Tuning a minibinder against a bacterial ribonuclease P protein

An arginine projects from a helix of the bacterial ribonuclease P protein component, with tyrosines clustered around it. Beside this patch lie an exposed strand edge and more basic side chains. No binding measurements enter this account: every structure and every outcome is a prediction.

Target sequence: MQKTIVLTLNKDYRRLYYKGKSAVDPALVTYALRNRIPGQNRIGITVTKKIGKAVIRNRCKRVIRAAYRLLEPQLPEGWDFIFVARGKTANIKSTDLIPVMKKQIESLTKKNQDAASPKKKQEKKSREPQA

Starting binder, 65 residues: NEEEEEEEEELEAKYFKSVMSLMAIYDELIEFAEKQGDEELAKKLEKEADAIYEAMLEFLGIELD

Here is the predicted structure of the unmutated complex.
């Protein structure tokens, strides 16, 4: 990934989980938070052991990384993301995950959310809990 | 055992959310200690927050890439 590095610090993961906004789909949960690093995105990927054995968990990670790599050139800069695998993640191709991830990232990174407008006013419909 | 699995999942989600709320408080306390120039306290608080967070990850089986 050319403009993206891996999140490594516990504090960066924790802050993204408690302060970031999230979007939920049966195949993926995405957390997003704007960072202050010019020209750079950072990503983390998490998988619970309850999803399956190591081969299944590694497939989830590969599917997510592949989808992100293909989307990366179109994504805004200056964002941190955490992608959380769900049960369906292991059973789809990265090409199937791309539209899900793209839609989630577009929703989470809309420019009007950076204008200090109340975010809750655009979320009239209930949306669901974390993965 | 399906009922027990649902109760466990609800408890685990509650644990995760509670720990994240606690992490937010730790980060505020660390910032306060740093602004006061108390680096020893800030380091102690960071170590405590890391330990609690990592214990949660281990218990819940959350694997980082």
């Amino acid at each position: 990934m050319q403009k993206t590095i891996v999140l490594t610090l516990n504090k960066d993961y924790r802050r993204l989980y408690y302060k970031g906004k999230s979007a939920v789909d049966p195949a993926l949960v995405t957390y997003a938070l704007r960072n202050r690093i010019p020209g750079q995105n950072r990503i983390g990927i998490t998988v619970t052991k309850k999803i399956g054995k190591a081969v299944i968990r590694n497939r989830c990670k590969r599917v997510i990384r592949a989808a992100y790599r293909l989307l990366e050139p179109q994504l805004p800069e200056g964002w941190d993301f955490i992608f959380v695998a769900r049960g369906k993640t292991a059973n789809i191709k990265s090409t199937d995950l791309i539209p899900v991830m793209k839609k989630q990232i577009e929703s989470l990174t809309k420019k009007n959310q950076d204008a200090a407008s109340p975010k809750k006013k655009q979320e009239k419909k209930s949306r669901e809990p974390q993965a | 055992n399906e009922e027990e699995e649902e109760e466990e999942e609800e408890l685990e989600a509650k644990y995760f959310k509670s720990v994240m709320s606690l992490m937010a408080i730790y980060d505020e306390l660390i910032e306060f200690a740093e602004k006061q120039g108390d680096e020893e306290l800030a380091k102690k608080l960071e170590k405590e927050a890391d330990a609690i967070y990592e214990a949660m990850l281990e218990f819940l089986g959350i694997e980082l890439d």

That arginine is the target's Arg14. The binder's two helices gather around it and target Tyr17 and Tyr18, while the binder's tail pairs with the target strand at Ile45 to Val47. Substitutions always refer to the binder, and each variant is built on and compared with the current lead, initially the starting design.

Glu54Lys reverses the charge of a second-helix residue that hydrogen-bonds to target Asn10. Predicted binding is reduced. The lysine only grazes Asn10, and binder Asp65 loses its packing against target Lys61. The missing hydrogen bond and added positive charge near a basic surface probably both matter.

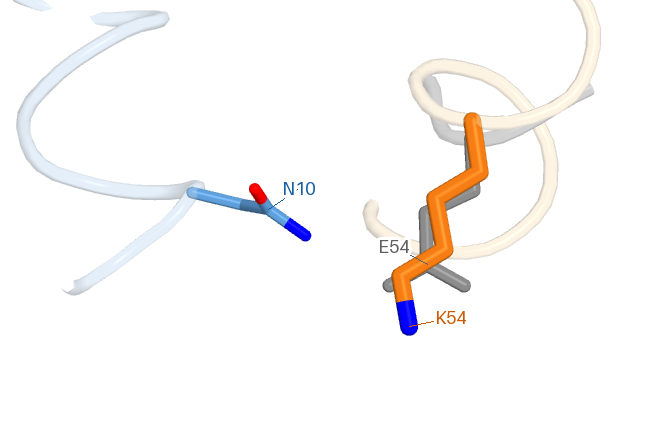
Glu54Lys beside target Asn10, with the old side chain gray, the new one orange and target residues blue. Only one of the repeated predictions is pictured each time, with dashes for its possible hydrogen bonds; the text follows the consensus of the predictions, so the two can differ.

Ala24Lys lengthens a first-helix residue resting against target Tyr18. This variant comes out ahead in the prediction and becomes the current lead. Lysine keeps the same partner, so the contacts offer no clear explanation, though its long hydrocarbon stem may cover more of the ring.

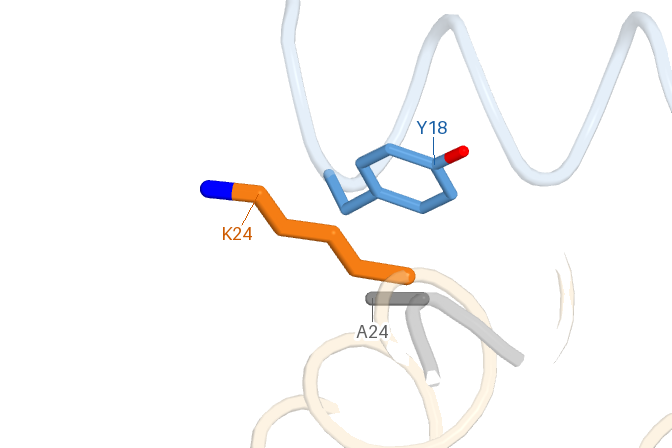
Ala24Lys beside target Tyr18.

Tyr53Leu removes a second-helix ring that lies against target Asn10 and Arg14. The predicted effect is strongly negative. Leucine reaches Asn10 but loses Arg14, suggesting that a broad aromatic face supports the arginine better than a shorter, branched side chain.

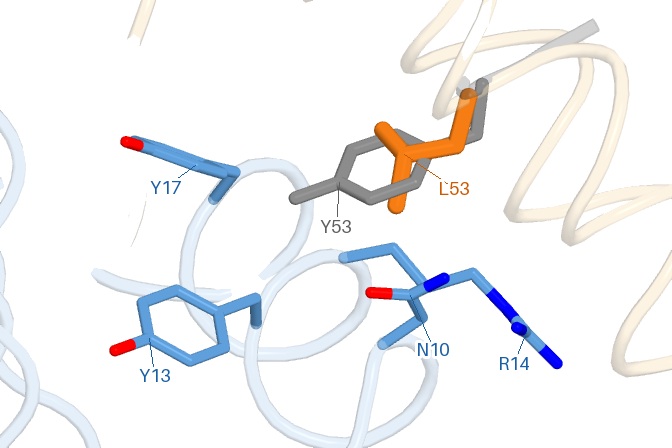
Tyr53Leu among target Asn10, Tyr13, Arg14 and Tyr17.

Ala49Gln enlarges a second-helix residue that only brushes target Arg14. It scores far below the current lead. Glutamine hydrogen-bonds to Arg14 and presses against it, but binder Asp27 loses its salt bridge to that arginine, and binder Glu63 its packing against target Lys61. The new contact appears to disturb a more valuable arrangement.

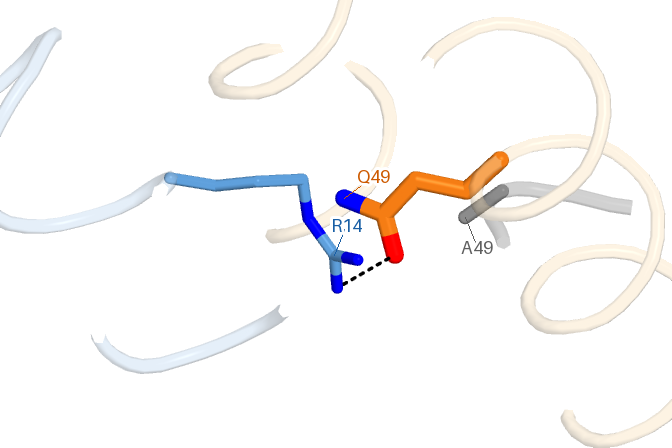
Ala49Gln beside target Arg14.

Leu60Gln alters the end of the second helix, where the leucine makes a backbone hydrogen bond with target Thr48. Predicted binding is reduced. That bond disappears, leaving only a faint contact. Leucine may help hold the backbone in position for it.

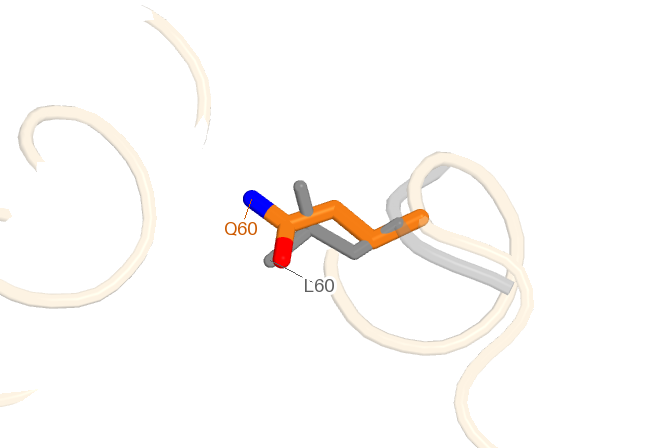
Leu60Gln, with no target residue close enough to be drawn.

The next variant combines Glu10Lys, Glu12Asp, Tyr53Lys and Glu63Leu. Binder Glu10 has no steady partner, Glu12 forms a salt bridge with target Lys50, and Tyr53 lies against target Asn10 and Arg14. Glu63 pairs with the target's Val47 backbone and bridges to its Arg57 and Lys61. The combination falls far behind in the prediction, with no reliable placement on the target. Losing the ring and shifting toward positive charge are plausible causes, but cannot be separated.

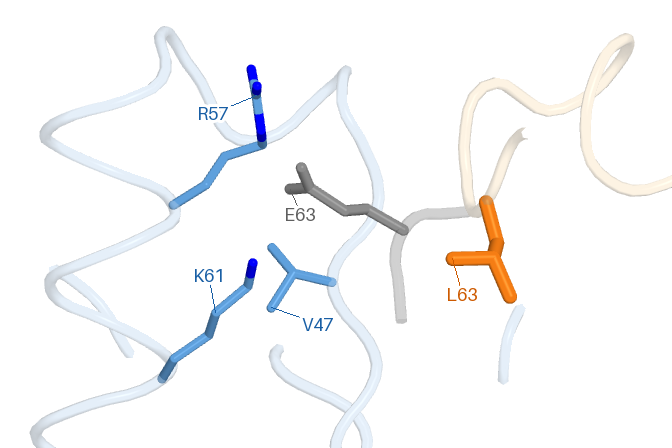
Glu63Leu laid onto the earlier design's pose, near target Val47, Arg57 and Lys61.

Ala49Ser puts a small polar group on the alanine at the fringe of target Arg14. The predicted effect is negative, although serine gains a hydrogen bond to the arginine. Both polar replacements make this bond and neither helps, perhaps because Arg14 is already well served by acidic partners.

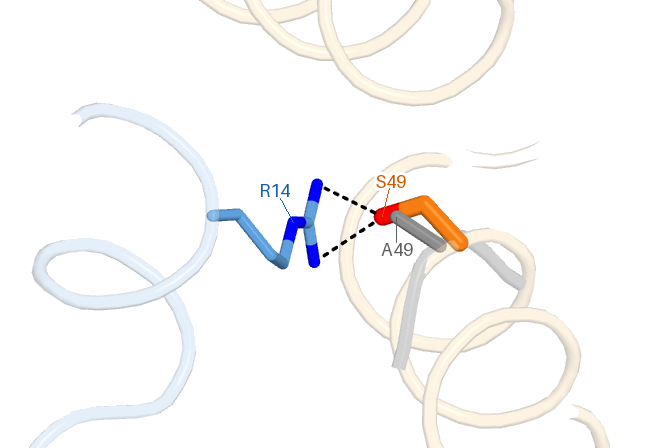
Ala49Ser beside target Arg14.

Glu46Leu replaces a second-helix acid that, in the current lead, forms a salt bridge with target Arg14. The variant scores below the lead. Leucine scarcely reaches the arginine, and binder Lys17 now sits against the like-charged target Arg127. The lost charge pairing is the simplest explanation.

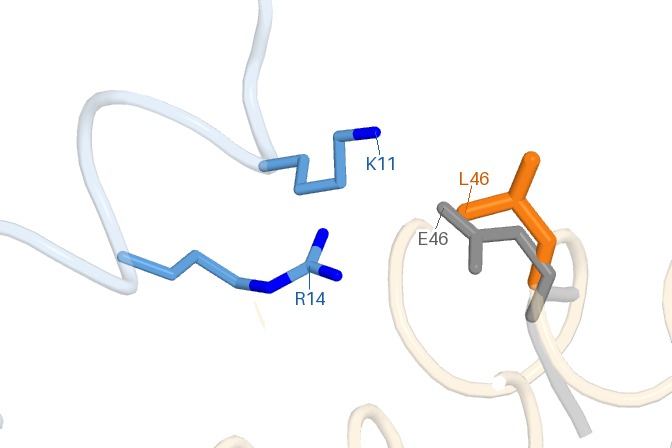
Glu46Leu near target Lys11 and Arg14.

Asp65Glu lengthens the binder's terminal residue, which pairs with the backbone of target Ile45, leans on Ile45 and Lys61, and forms a salt bridge with target Arg65. Predicted binding is reduced. Glutamate keeps all this and adds a bridge to Lys61, while binder Glu63 shifts its packing from Lys61 to target Arg57. The contacts do not explain the decline.

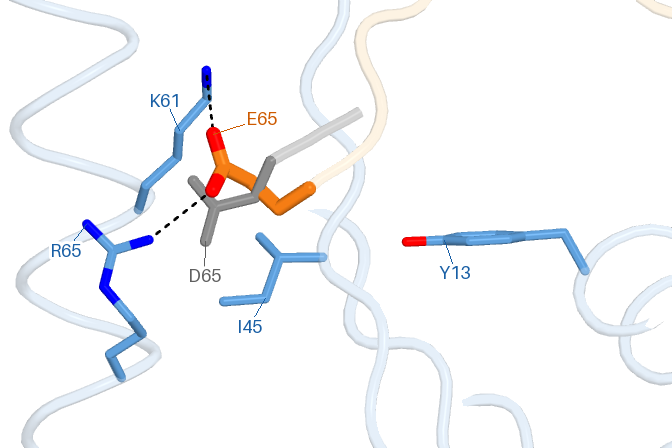
Asp65Glu among target Tyr13, Ile45, Lys61 and Arg65.

Met20Glu introduces a charge where the first helix rests on target Tyr17. It comes out far behind in the prediction, and the model no longer settles on a bound arrangement. Even on a basic target, this aromatic patch probably needs a nonpolar partner, since burying a carboxylate means stripping away its water.

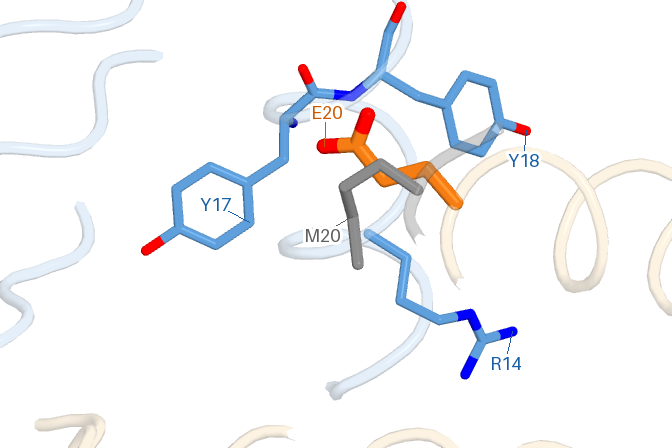
Met20Glu near target Arg14, Tyr17 and Tyr18.

Phe16Val, Asp27Gln, Asp50Ser and Leu60Glu come together. Binder Phe16 touches target Tyr17 and Pro129, Asp27 and Asp50 both bridge to target Arg14, Asp27 also hydrogen-bonds to target Tyr18, and Leu60 bonds to target Thr48. The predicted effect is strongly negative, and the complex is too uncertain to interpret. Removing acids around Arg14 may contribute, but no substitution is isolated.

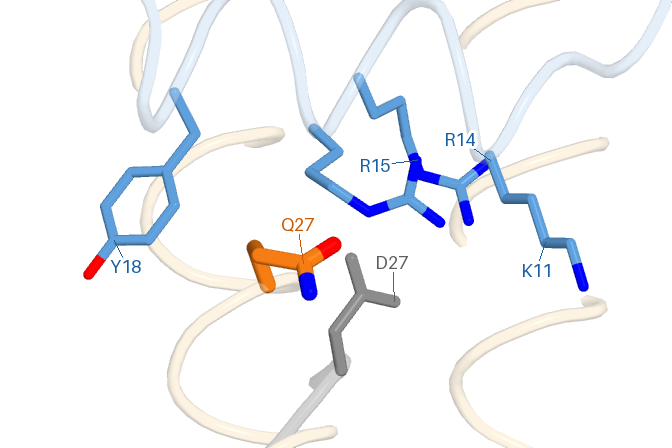
Asp27Gln near target Lys11, Arg14, Arg15 and Tyr18.

Another variant joins Glu12Trp, Met20Glu, Glu46Tyr and Tyr53Phe. The original residues contact, respectively, target Lys50, Tyr17, Arg14, and Asn10 together with Arg14. It scores far below the current lead and yields no dependable docking. Met20Glu did the same alone, so the result says little about the other substitutions.

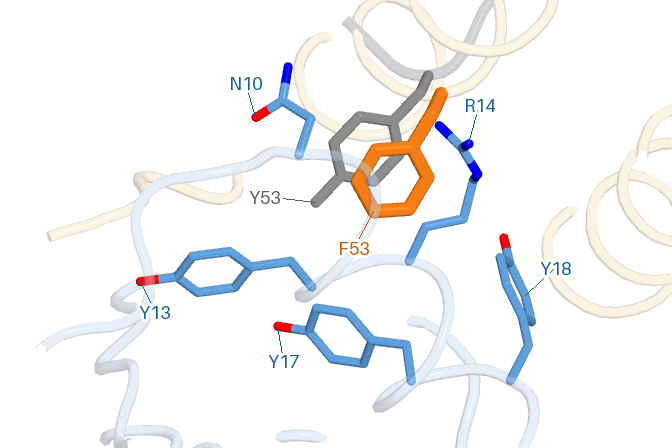
Tyr53Phe among target Asn10, Tyr13, Arg14, Tyr17 and Tyr18.

Leu64His changes a binder strand residue nestled against target Tyr13 and Thr46. Predicted binding is improved, and this variant, retaining Lys24, becomes the current lead. Histidine keeps Tyr13, reaches target Tyr17 and hydrogen-bonds to Thr46. A polar ring seems to suit this mixture of aromatic faces and hydroxyls. Elsewhere, binder Met20 gains contact with target Arg14, Asp50 trades that arginine for target Asn10, and Ile62 leaves Thr46.

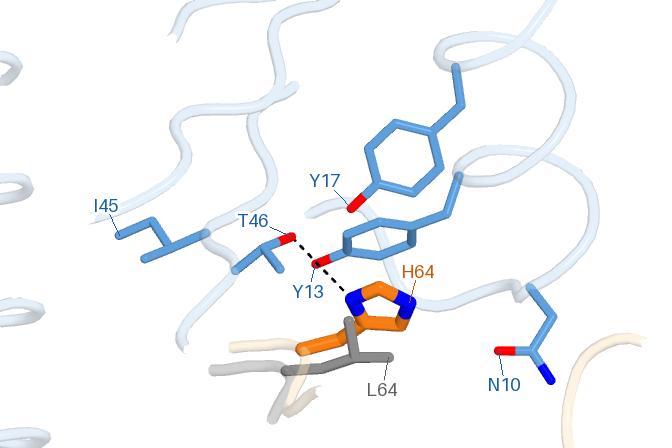
Leu64His among target Asn10, Tyr13, Tyr17, Ile45 and Thr46.

Phe16Trp, Met23Glu, Asp27Glu and His64Glu are applied together. Binder Phe16 touches target Tyr17, Glu128 and Pro129, Met23 and Asp27 both engage target Arg14 and Tyr18, and His64 meets target Tyr13, Tyr17 and Thr46. Predicted binding is greatly reduced. Tryptophan adds contact with target Arg127, and binder Glu23 and Asp50 bridge to Arg14, but Glu27 turns to target Arg15 and Lys19, losing the Tyr18 hydrogen bond. Glu64 retains only Tyr13. The new salt bridges apparently cannot offset the losses, although no single cause is established.

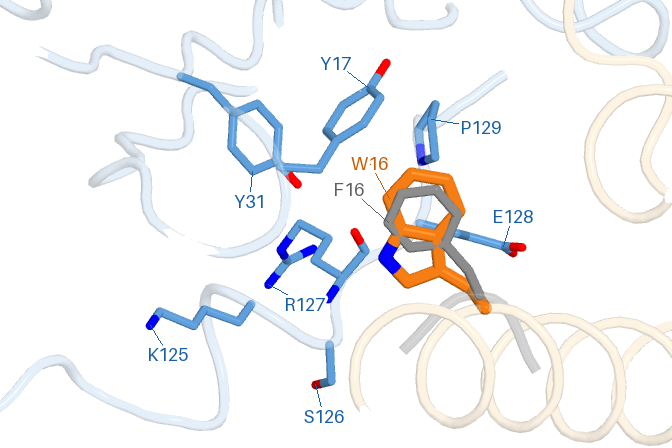
Phe16Trp near target Tyr17, Tyr31 and the stretch from Lys125 to Pro129.

Glu2Asn, Tyr53Phe, Ala55Gly and Leu57Lys form the next combination. Binder Glu2 and Ala55 have no steady target contacts, Tyr53 lies against target Asn10 and Arg14, and Leu57 just skims Asn10. The variant comes out ahead in the prediction, and all four substitutions pass into the current lead. Phenylalanine adds contacts with target Tyr13 and Tyr17, Lys57 hydrogen-bonds to Asn10, and binder His64 moves its hydrogen bond from target Thr46 to Tyr17. Asn2 and Gly55 still lack partners. A better-seated ring and the new bond are plausible contributors, but neither can be credited alone.

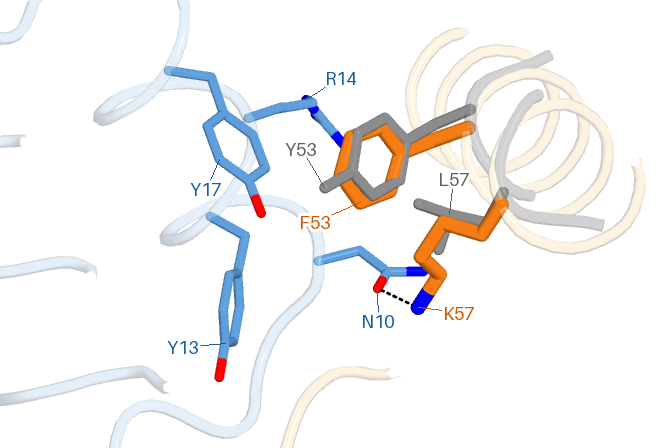
Tyr53Phe and Leu57Lys among target Asn10, Tyr13, Arg14 and Tyr17.

Asp27Met, Asp50Ser, Phe53Val and Asp65Glu follow as a set. Binder Asp27 holds target Arg14 and Tyr18, Asp50 bonds to target Asn10, Phe53 spans target Asn10, Tyr13, Arg14 and Tyr17, and Asp65 engages target Ile45, Lys61 and Arg65. The predicted effect is strongly negative, with no trustworthy binding mode. This fits the earlier costs of removing the ring at 53 and lengthening residue 65, without apportioning blame.

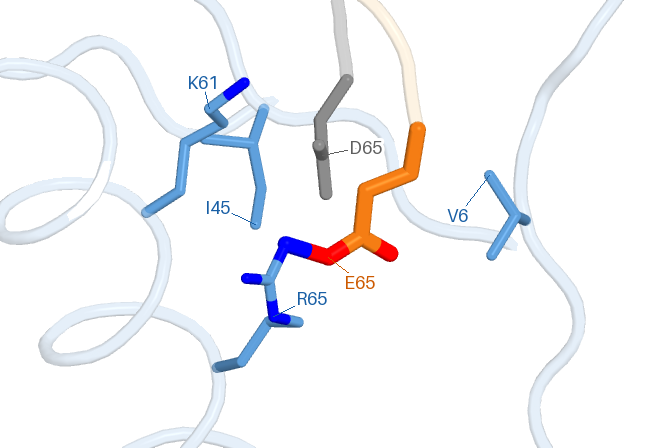
Asp65Glu near target Val6, Ile45, Lys61 and Arg65.

The best design overall carries Glu2Asn, Ala24Lys, Tyr53Phe, Ala55Gly, Leu57Lys and Leu64His. It scores far above the starting binder in the prediction, and its interface is modelled with confidence.

Final sequence: NNEEEEEEEELEAKYFKSVMSLMKIYDELIEFAEKQGDEELAKKLEKEADAIFEGMKEFLGIEHD

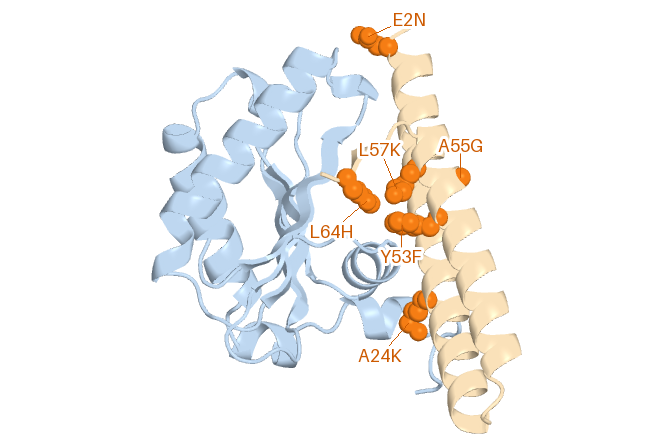
The final complex, with the target pale blue, the binder pale orange and side chains that differ from the start as orange spheres.

The predictions favor a binder that surrounds target Arg14 with acids, at binder positions 27 and 46, while covering the neighboring tyrosines. That cover comes from an aromatic ring at 53, nonpolar Phe16, Met20 and Met23, a long side chain at 24 and histidine at 64. Binder Asp50, Glu54 and Lys57 supply hydrogen bonds to target Asn10. The tail pairs with the target's backbone, with Glu63 and Asp65 facing target Arg57, Lys61 and Arg65, while binder Glu12 meets target Lys50.

The predictions also favor keeping alanine at 49, leucine at 60 and the shorter acid at 65. They argue against an acid at 20, lysine at 54, and loss of the ring at 53 or the charge at 46. An extra hydrogen bond or salt bridge is not enough by itself, as the variants at 49 and 65 show.